The target was a bacterial DUF3805 domain-containing protein, possibly just one domain of it.

Target sequence: MSFPQLDMSHPIFRDYTWELDVVPPWRVEDCEHCLEFTQPESAGAVHISGAWKSNGVVSETEMLSQVTEHCSDDAEPEKVRCGAFAGYVAEYVDWQEGTFWKKWFVARGRSLLFISYNCPQGDEDFETEEVTSLLSSLRSK

Starting nanobody (numbered sequentially along the chain): DVQLVESGGGLVQPGGSLRLSCAASESNFEKLLMAWYRQGPGEQRELVAVIYPRGTAFYADSVKGRFTISRDNAKNMVYLLMSNLRPEDTAVYYCNRKGSGPWGQGTQVTVSS

Modelled complex:
Amino acid sequence: MSFPQLDMSHPIFRDYTWELDVVPPWRVEDCEHCLEFTQPESAGAVHISGAWKSNGVVSETEMLSQVTEHCSDDAEPEKVRCGAFAGYVAEYVDWQEGTFWKKWFVARGRSLLFISYNCPQGDEDFETEEVTSLLSSLRSK
Amino acid sequence: DVQLVESGGGLVQPGGSLRLSCAASESNFEKLLMAWYRQGPGEQRELVAVIYPRGTAFYADSVKGRFTISRDNAKNMVYLLMSNLRPEDTAVYYCNRKGSGPWGQGTQVTVSS
């Protein structure tokens, strides 16, 4: 198995181990593999999903490898805190889609969260403060 | 045409050091994330180290503190300095953009007995 790998053998996505405040006007939808957060007339959407590591705490290396795997080459990670969770964030533009992406890979203990925000290129700053505020309420259950 | 040529492997005693080199023919090399992978006998290829265009690097837990990745964008080169080598580091080492083909032939590192 390649470094760095999370143990995906247990039903992590059925054991909800985190929560956040969904303060109006934010709305949430439960999708098959994630939660989707939107605001009325928003430019984009936030998606949150999680994984739970069966053995040991989530390491910085594990979070950084997620950036490498899921973001463009020029999306260098920076340290970030989202409420009680800490880790790395990166942003990039998908030029083929014309889409701006911002992705967070943050953890607390055994809980790893995959968070993304995407919107049309050019709208990157439309709801930045609102997204930051939403994520600031993240905490363990 | 992208070509990746690894070199610098060899036979070394436990505790020894080696420096691997990778020459890339990529025209936009300075904008690419580069990585070292390794594949031991009967094993799948695994990520060893990553280096971003501006020099940020990270490492597999098994090599952290012993290996150092670096790059020279002017020469289109990536390096892996391996220190305190162990028998379990025995493998063919490859450099690659993100683990997607094409792969070079690699360079064999053998840590003796």

All structures and binding effects here were computed, not measured.

The first step was K31R+Y59F. The binder's Lys31 (CDR1) only grazed target Asp73, as its Tyr59 (CDR2) did target Thr61. The variant was predicted to gain affinity and became the current lead. Arg31 stayed marginal, while the Phe59 backbone hydrogen-bonded to Thr61. That bond may have helped, but neither mutation was tested alone.

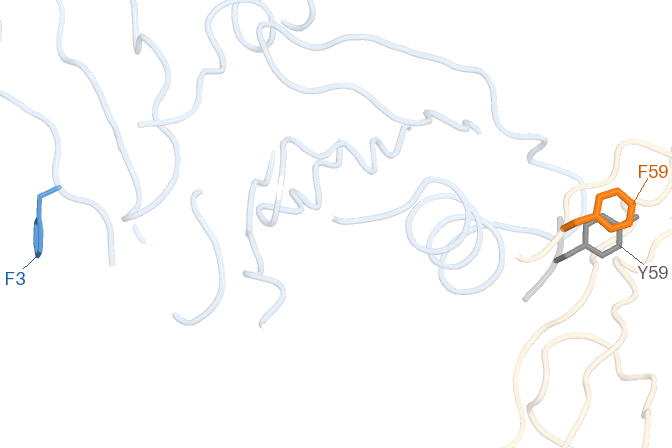
Y59F near target Phe3, with the old side chain gray, the new one orange and target residues blue. Here and below, any dashes link polar atoms that lie close in one sampled model; the discussion ignores those that don't recur across predictions.

Next, R54E changed a CDR2 arginine that brushed target Glu76. In the model it appeared highly detrimental to binding. No reliable docking emerged, plausibly because the mutation put one negative charge beside another.

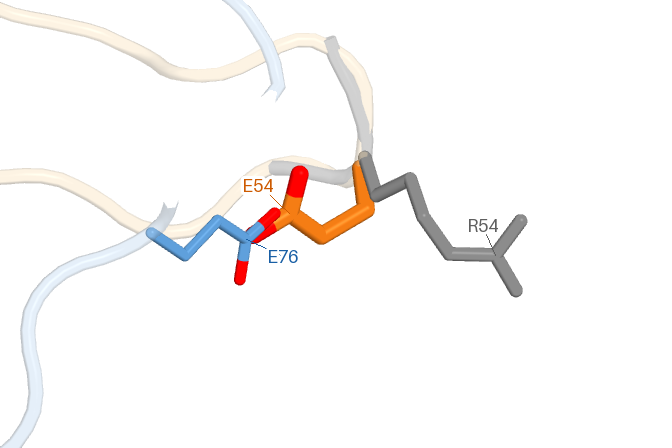
R54E laid onto the earlier pose, with target Glu76.

V50Q+R97Y replaced the binder's Val50 (CDR2), which rested on target Thr68, and Arg97 (CDR3), which formed a salt bridge with target Asp73. Owing to this pair, the predicted complex weakened greatly. The binder could not be placed with confidence. Losing the charge pair or making a nonpolar contact polar could each have been responsible.

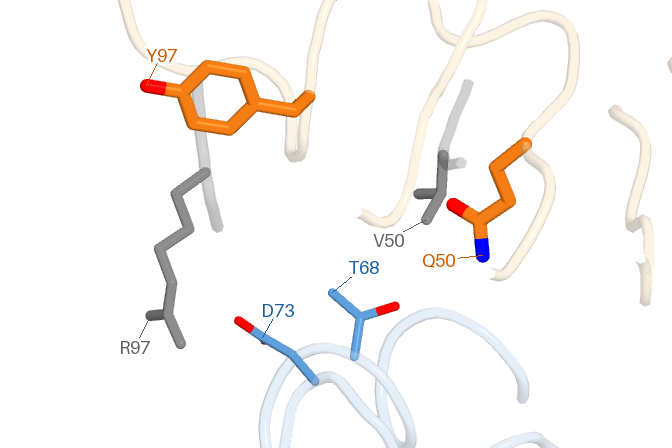
V50Q+R97Y with target Thr68 and Asp73.

T56H altered a CDR2 threonine that hydrogen-bonded to target Glu76. Modeling suggested that the binder lost much of its affinity. Its position became uncertain, perhaps because a bulky imidazole could not reproduce the geometry of the small hydroxyl.

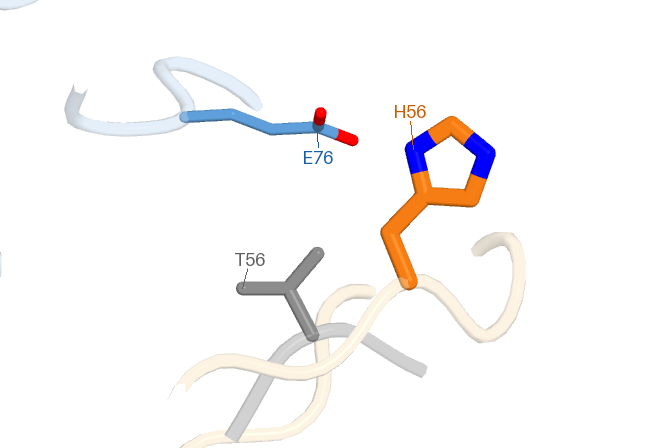
T56H with target Glu76.

K98Y swapped out a CDR3 lysine that hydrogen-bonded to the backbone of target Thr68 and Cys71 and made a salt bridge with Asp73. After this mutation, the binder was expected to hold on far more loosely than the current lead. No dependable binding mode was found. Tyrosine probably could not substitute for a flexible, charged amine that serves carbonyls and a carboxylate at once.

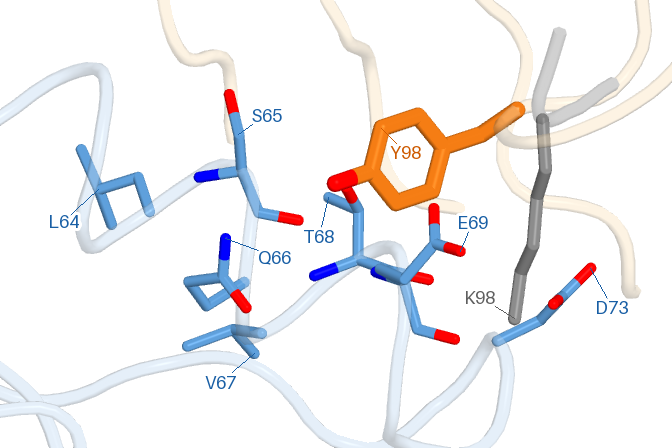
K98Y laid onto the earlier pose, with target Thr68, Glu69, Asp73 and neighbors.

G99K added a side chain at a CDR3 position with no consistent target contact. In this variant, the computed association was far stronger than in the current lead, which it replaced. Lys99 lay against target Glu69 and hydrogen-bonded to it through its own backbone. The binder also shifted: framework Leu47 settled on target Leu64 and Ser65, and Phe58 reached target Pro77, while binder Phe59 and Asp61 lost their hydrogen bonds to target Thr61. A positive charge suits this acidic surface, but the new seating may have mattered as much.

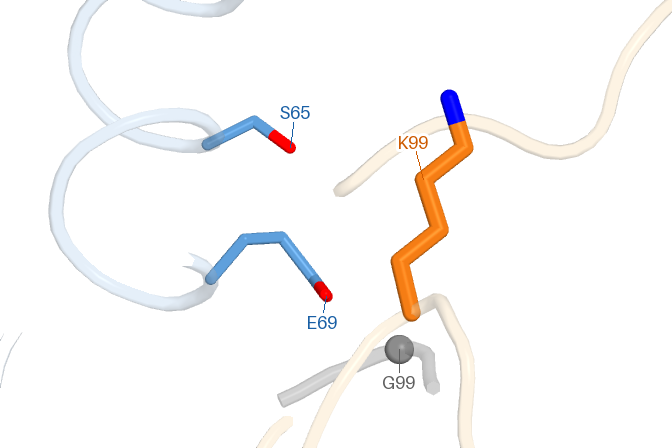
G99K with target Ser65 and Glu69, the old binder laid onto the new pose.

F58S removed the CDR2 ring that now lay against target Leu64 and Pro77. The variant was predicted to lose a great deal of affinity. It had no convincing docked position, presumably because serine is too small and polar to cover those two nonpolar residues.

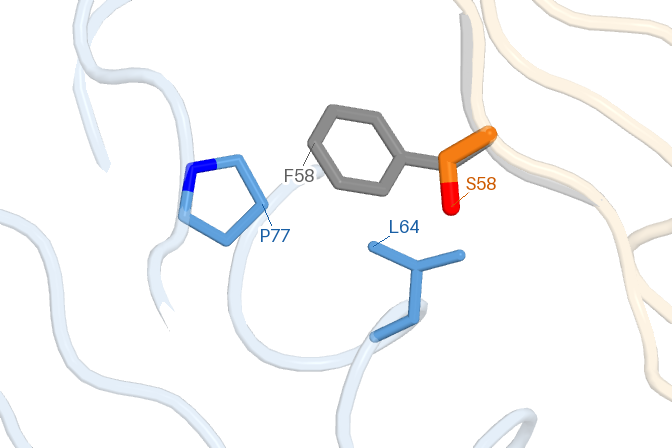
F58S laid onto the earlier pose, with target Leu64 and Pro77.

Y52R+R97N changed the binder's Tyr52 (CDR2), which packed against target Asp73, Glu76 and Pro77, along with Arg97, the salt-bridge partner of Asp73. The pair appeared very harmful to predicted binding. No trustworthy complex resulted. An aromatic surface and a charge pair went together, so this step could not separate their effects.

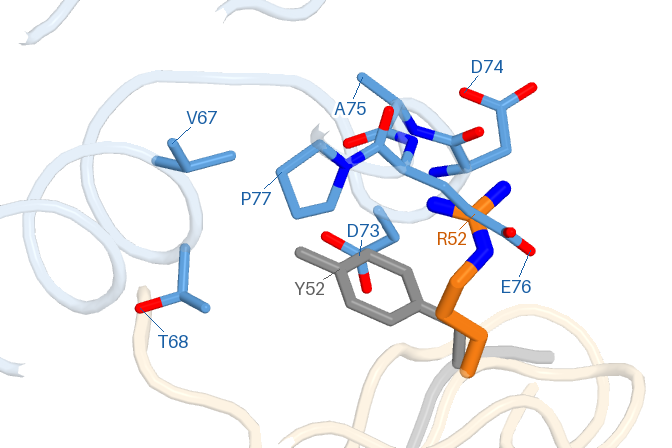
Y52R laid onto the earlier pose, with target Asp73, Glu76, Pro77 and neighbors.

R97K exchanged the same Asp73-binding arginine for the other strongly basic residue. With this mutation, the modeled complex weakened. Lys97 made no lasting target contact. Binder Tyr52 gained a hydrogen bond to target Thr68 and Arg54 engaged target Glu76, but Leu47 and Val50 lost their packing. Charge alone seemed insufficient, and the bridge likely needed arginine's reach and broad guanidinium group.

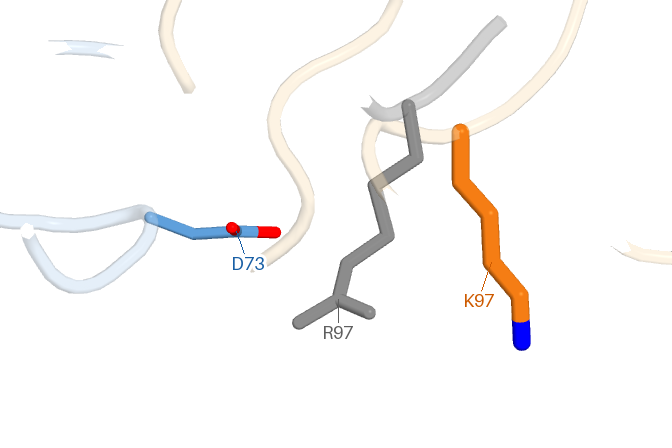
R97K with target Asp73.

L32Y+S100F put aromatics at the binder's Leu32 (CDR1) and Ser100 (CDR3), which only skimmed target Asp73 and Glu69, respectively. Modeling suggested that the binder lost affinity. Tyr32 packed on Asp73, but Phe100 found no steady partner. A few contacts formed elsewhere, yet binder Leu47 and Val50 again came off the target helix, which may have outweighed the gains.

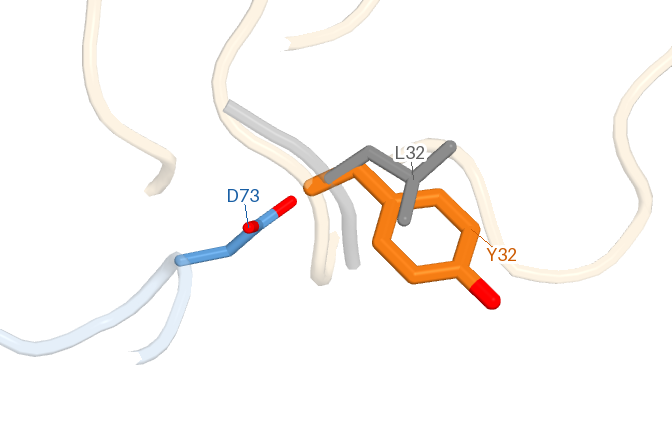
L32Y with target Asp73.

V50L+P53Y enlarged two CDR2 residues: Val50, resting on target Thr68, and Pro53, at the edge of target Asp73. Afterward, the binder was expected to grip more loosely than the current lead. Leu50 still met Thr68, while Tyr53 had no stable contact. Binder Phe58 reached target Tyr88, but packing against target Ser65, Glu76 and Thr61 was lost elsewhere. Either the added bulk or the loss of proline's rigidity could have disturbed the fit.

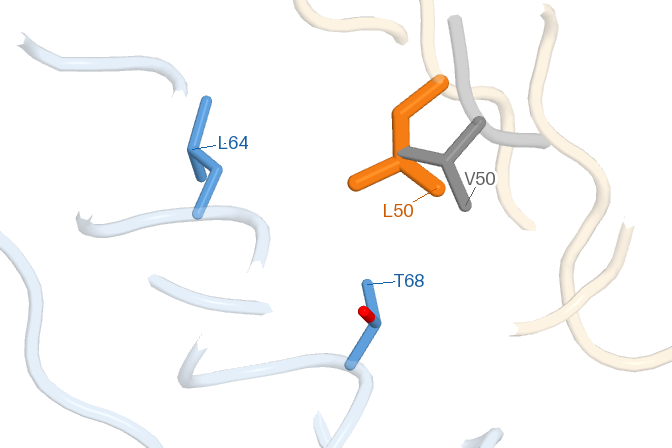
V50L with target Leu64 and Thr68.

Y52R was then tried alone, replacing the binder ring that spanned target Asp73, Glu76 and Pro77. The computed association was far weaker than in the current lead. The docking was unreliable even with Arg97 intact. Despite the nearby acids, this spot apparently needed a flat ring more than a positive charge.

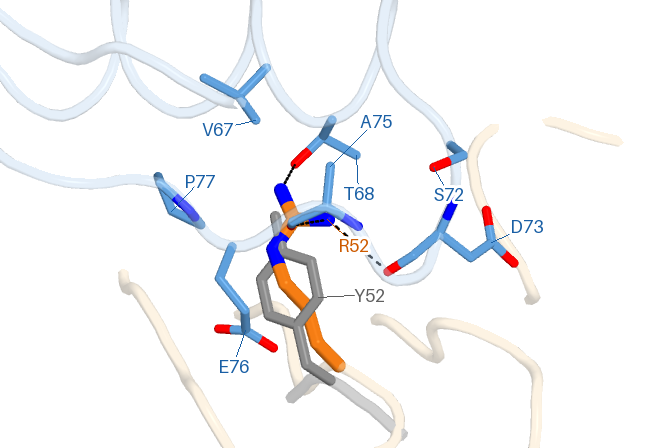
Y52R with target Asp73, Glu76, Pro77 and neighbors.

G101D changed a CDR3 glycine that had no regular contact with the target. The variant was predicted to gain affinity and became the current lead. Asp101 made no steady contact either, but binder Arg97 now packed against target Asp73 as well as forming its salt bridge. The effect was probably indirect, perhaps through a less flexible loop.

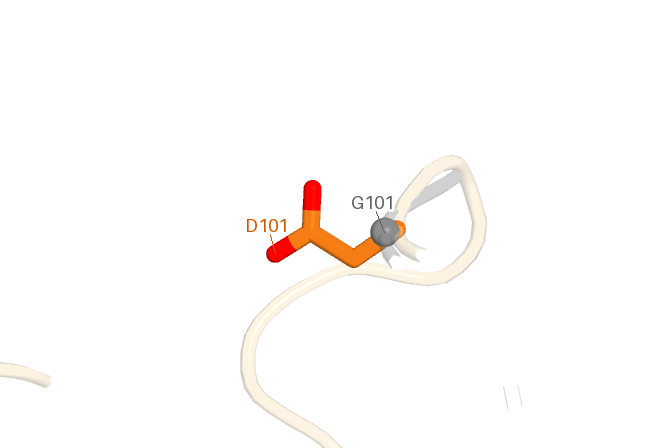
G101D, with no target residue close enough to be drawn.

F58S was repeated on this new background, where binder Phe58 still covered target Leu64 and Pro77. It appeared strongly detrimental to modeled binding. Ser58 touched Leu64 but not Pro77, and the binder also lost the packing of Tyr52 on target Asp73 and Thr56 on target Glu76. The ring thus seemed to help seat the rest of CDR2.

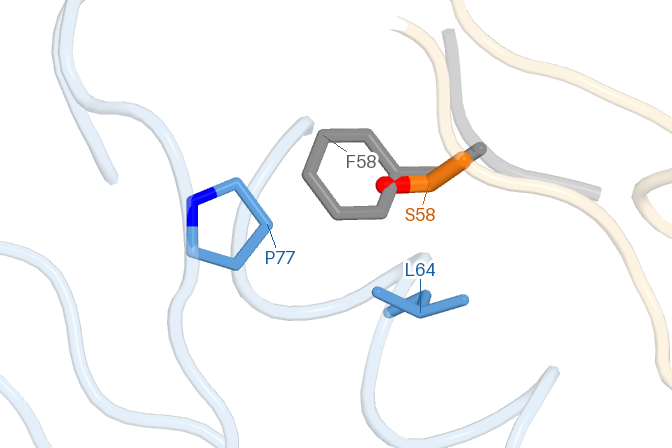
F58S with target Leu64 and Pro77.

Y52K placed lysine where the binder's tyrosine lay across target Asp73, Glu76 and Pro77. As a result, the predicted complex weakened sharply. As with arginine, no credible binding mode remained, supporting the idea that a flexible cation could not replace the ring's packing.

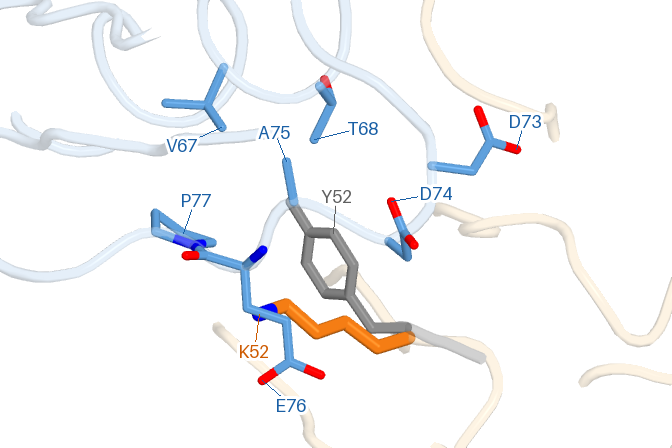
Y52K laid onto the earlier pose, with target Asp73, Glu76, Pro77 and neighbors.

R97E reversed the charge of the binder arginine that both packed and paired with target Asp73. Modeling suggested a large loss of affinity. Glu97 made no persistent contact and was probably repelled by Asp73. Hydrogen bonds to target Thr61 returned and binder Arg54 packed on target Glu76, but binder Leu47, Pro53 and Phe58 each lost a contact.

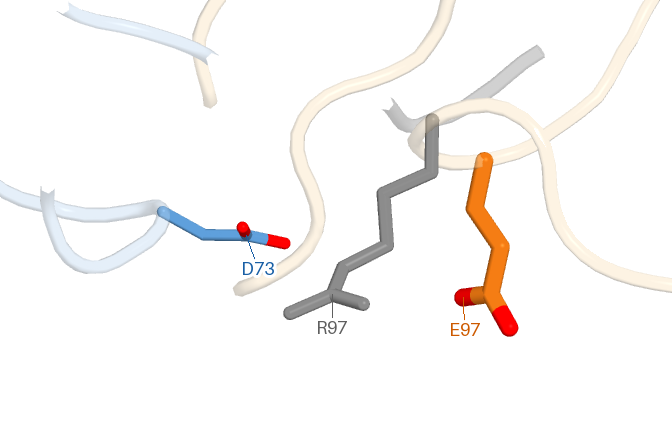
R97E with target Asp73.

L33Y enlarged a CDR1 leucine that packed on target Thr68 and Asp73 and hydrogen-bonded to Asp73 through its own backbone. After this mutation, the binder was expected to hold on much more loosely than the current lead. The model could not settle on a placement. Tyrosine was likely too large for the space and may have pushed that backbone away from Asp73.

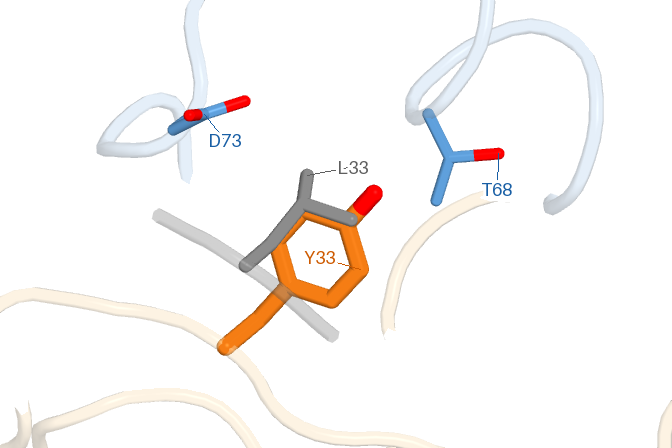
L33Y with target Thr68 and Asp73.

The best design overall carried K31R+Y59F+G99K+G101D. It had a confidently modeled interface and was predicted to bind far better than the starting nanobody.

Final sequence: DVQLVESGGGLVQPGGSLRLSCAASESNFERLLMAWYRQGPGEQRELVAVIYPRGTAFFADSVKGRFTISRDNAKNMVYLLMSNLRPEDTAVYYCNRKKSDPWGQGTQVTVSS

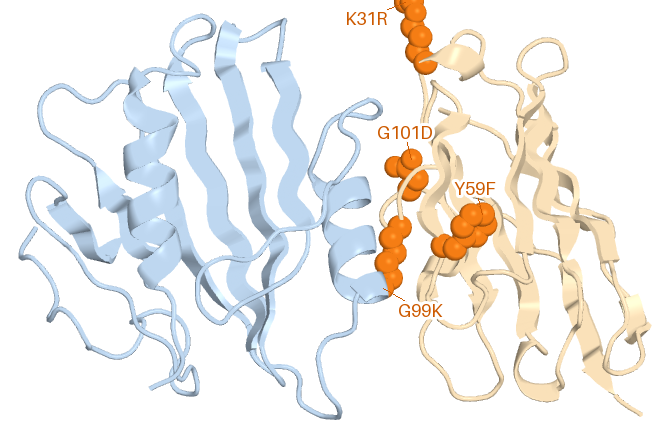
The final complex, with the target pale blue, the binder pale orange and the side chains that differ from the start as orange spheres.

The predictions favored a binder that met the target's acidic Glu69, Asp73 and Glu76 with basic residues and hydrogen bonds. Asp73 was best served by arginine at binder position 97, with the compact Leu33 supplying packing and a backbone hydrogen bond. Glu69 was held by binder Lys98, Lys99 and Ser100 in the final model. Glu76 took a salt bridge from binder Arg54 and a hydrogen bond from the small Thr56.

Shape appeared to matter alongside charge. The models favored aromatic rings at binder positions 52 and 58, covering the target's Asp73 to Pro77 loop and Leu64, and the binder's Leu47 against target Leu64 and Ser65. Away from the contact surface, aspartate was preferred to glycine at binder position 101.

The predictions argued against acids at binder positions 54 and 97, even lysine at 97, cations at 52, serine at 58, and bulky rings at 33, 56 and 98. Two like-charge pairs remained, binder Asp61 near target Glu60 and binder Lys64 near target Lys79, and the effect of relieving them was not tested.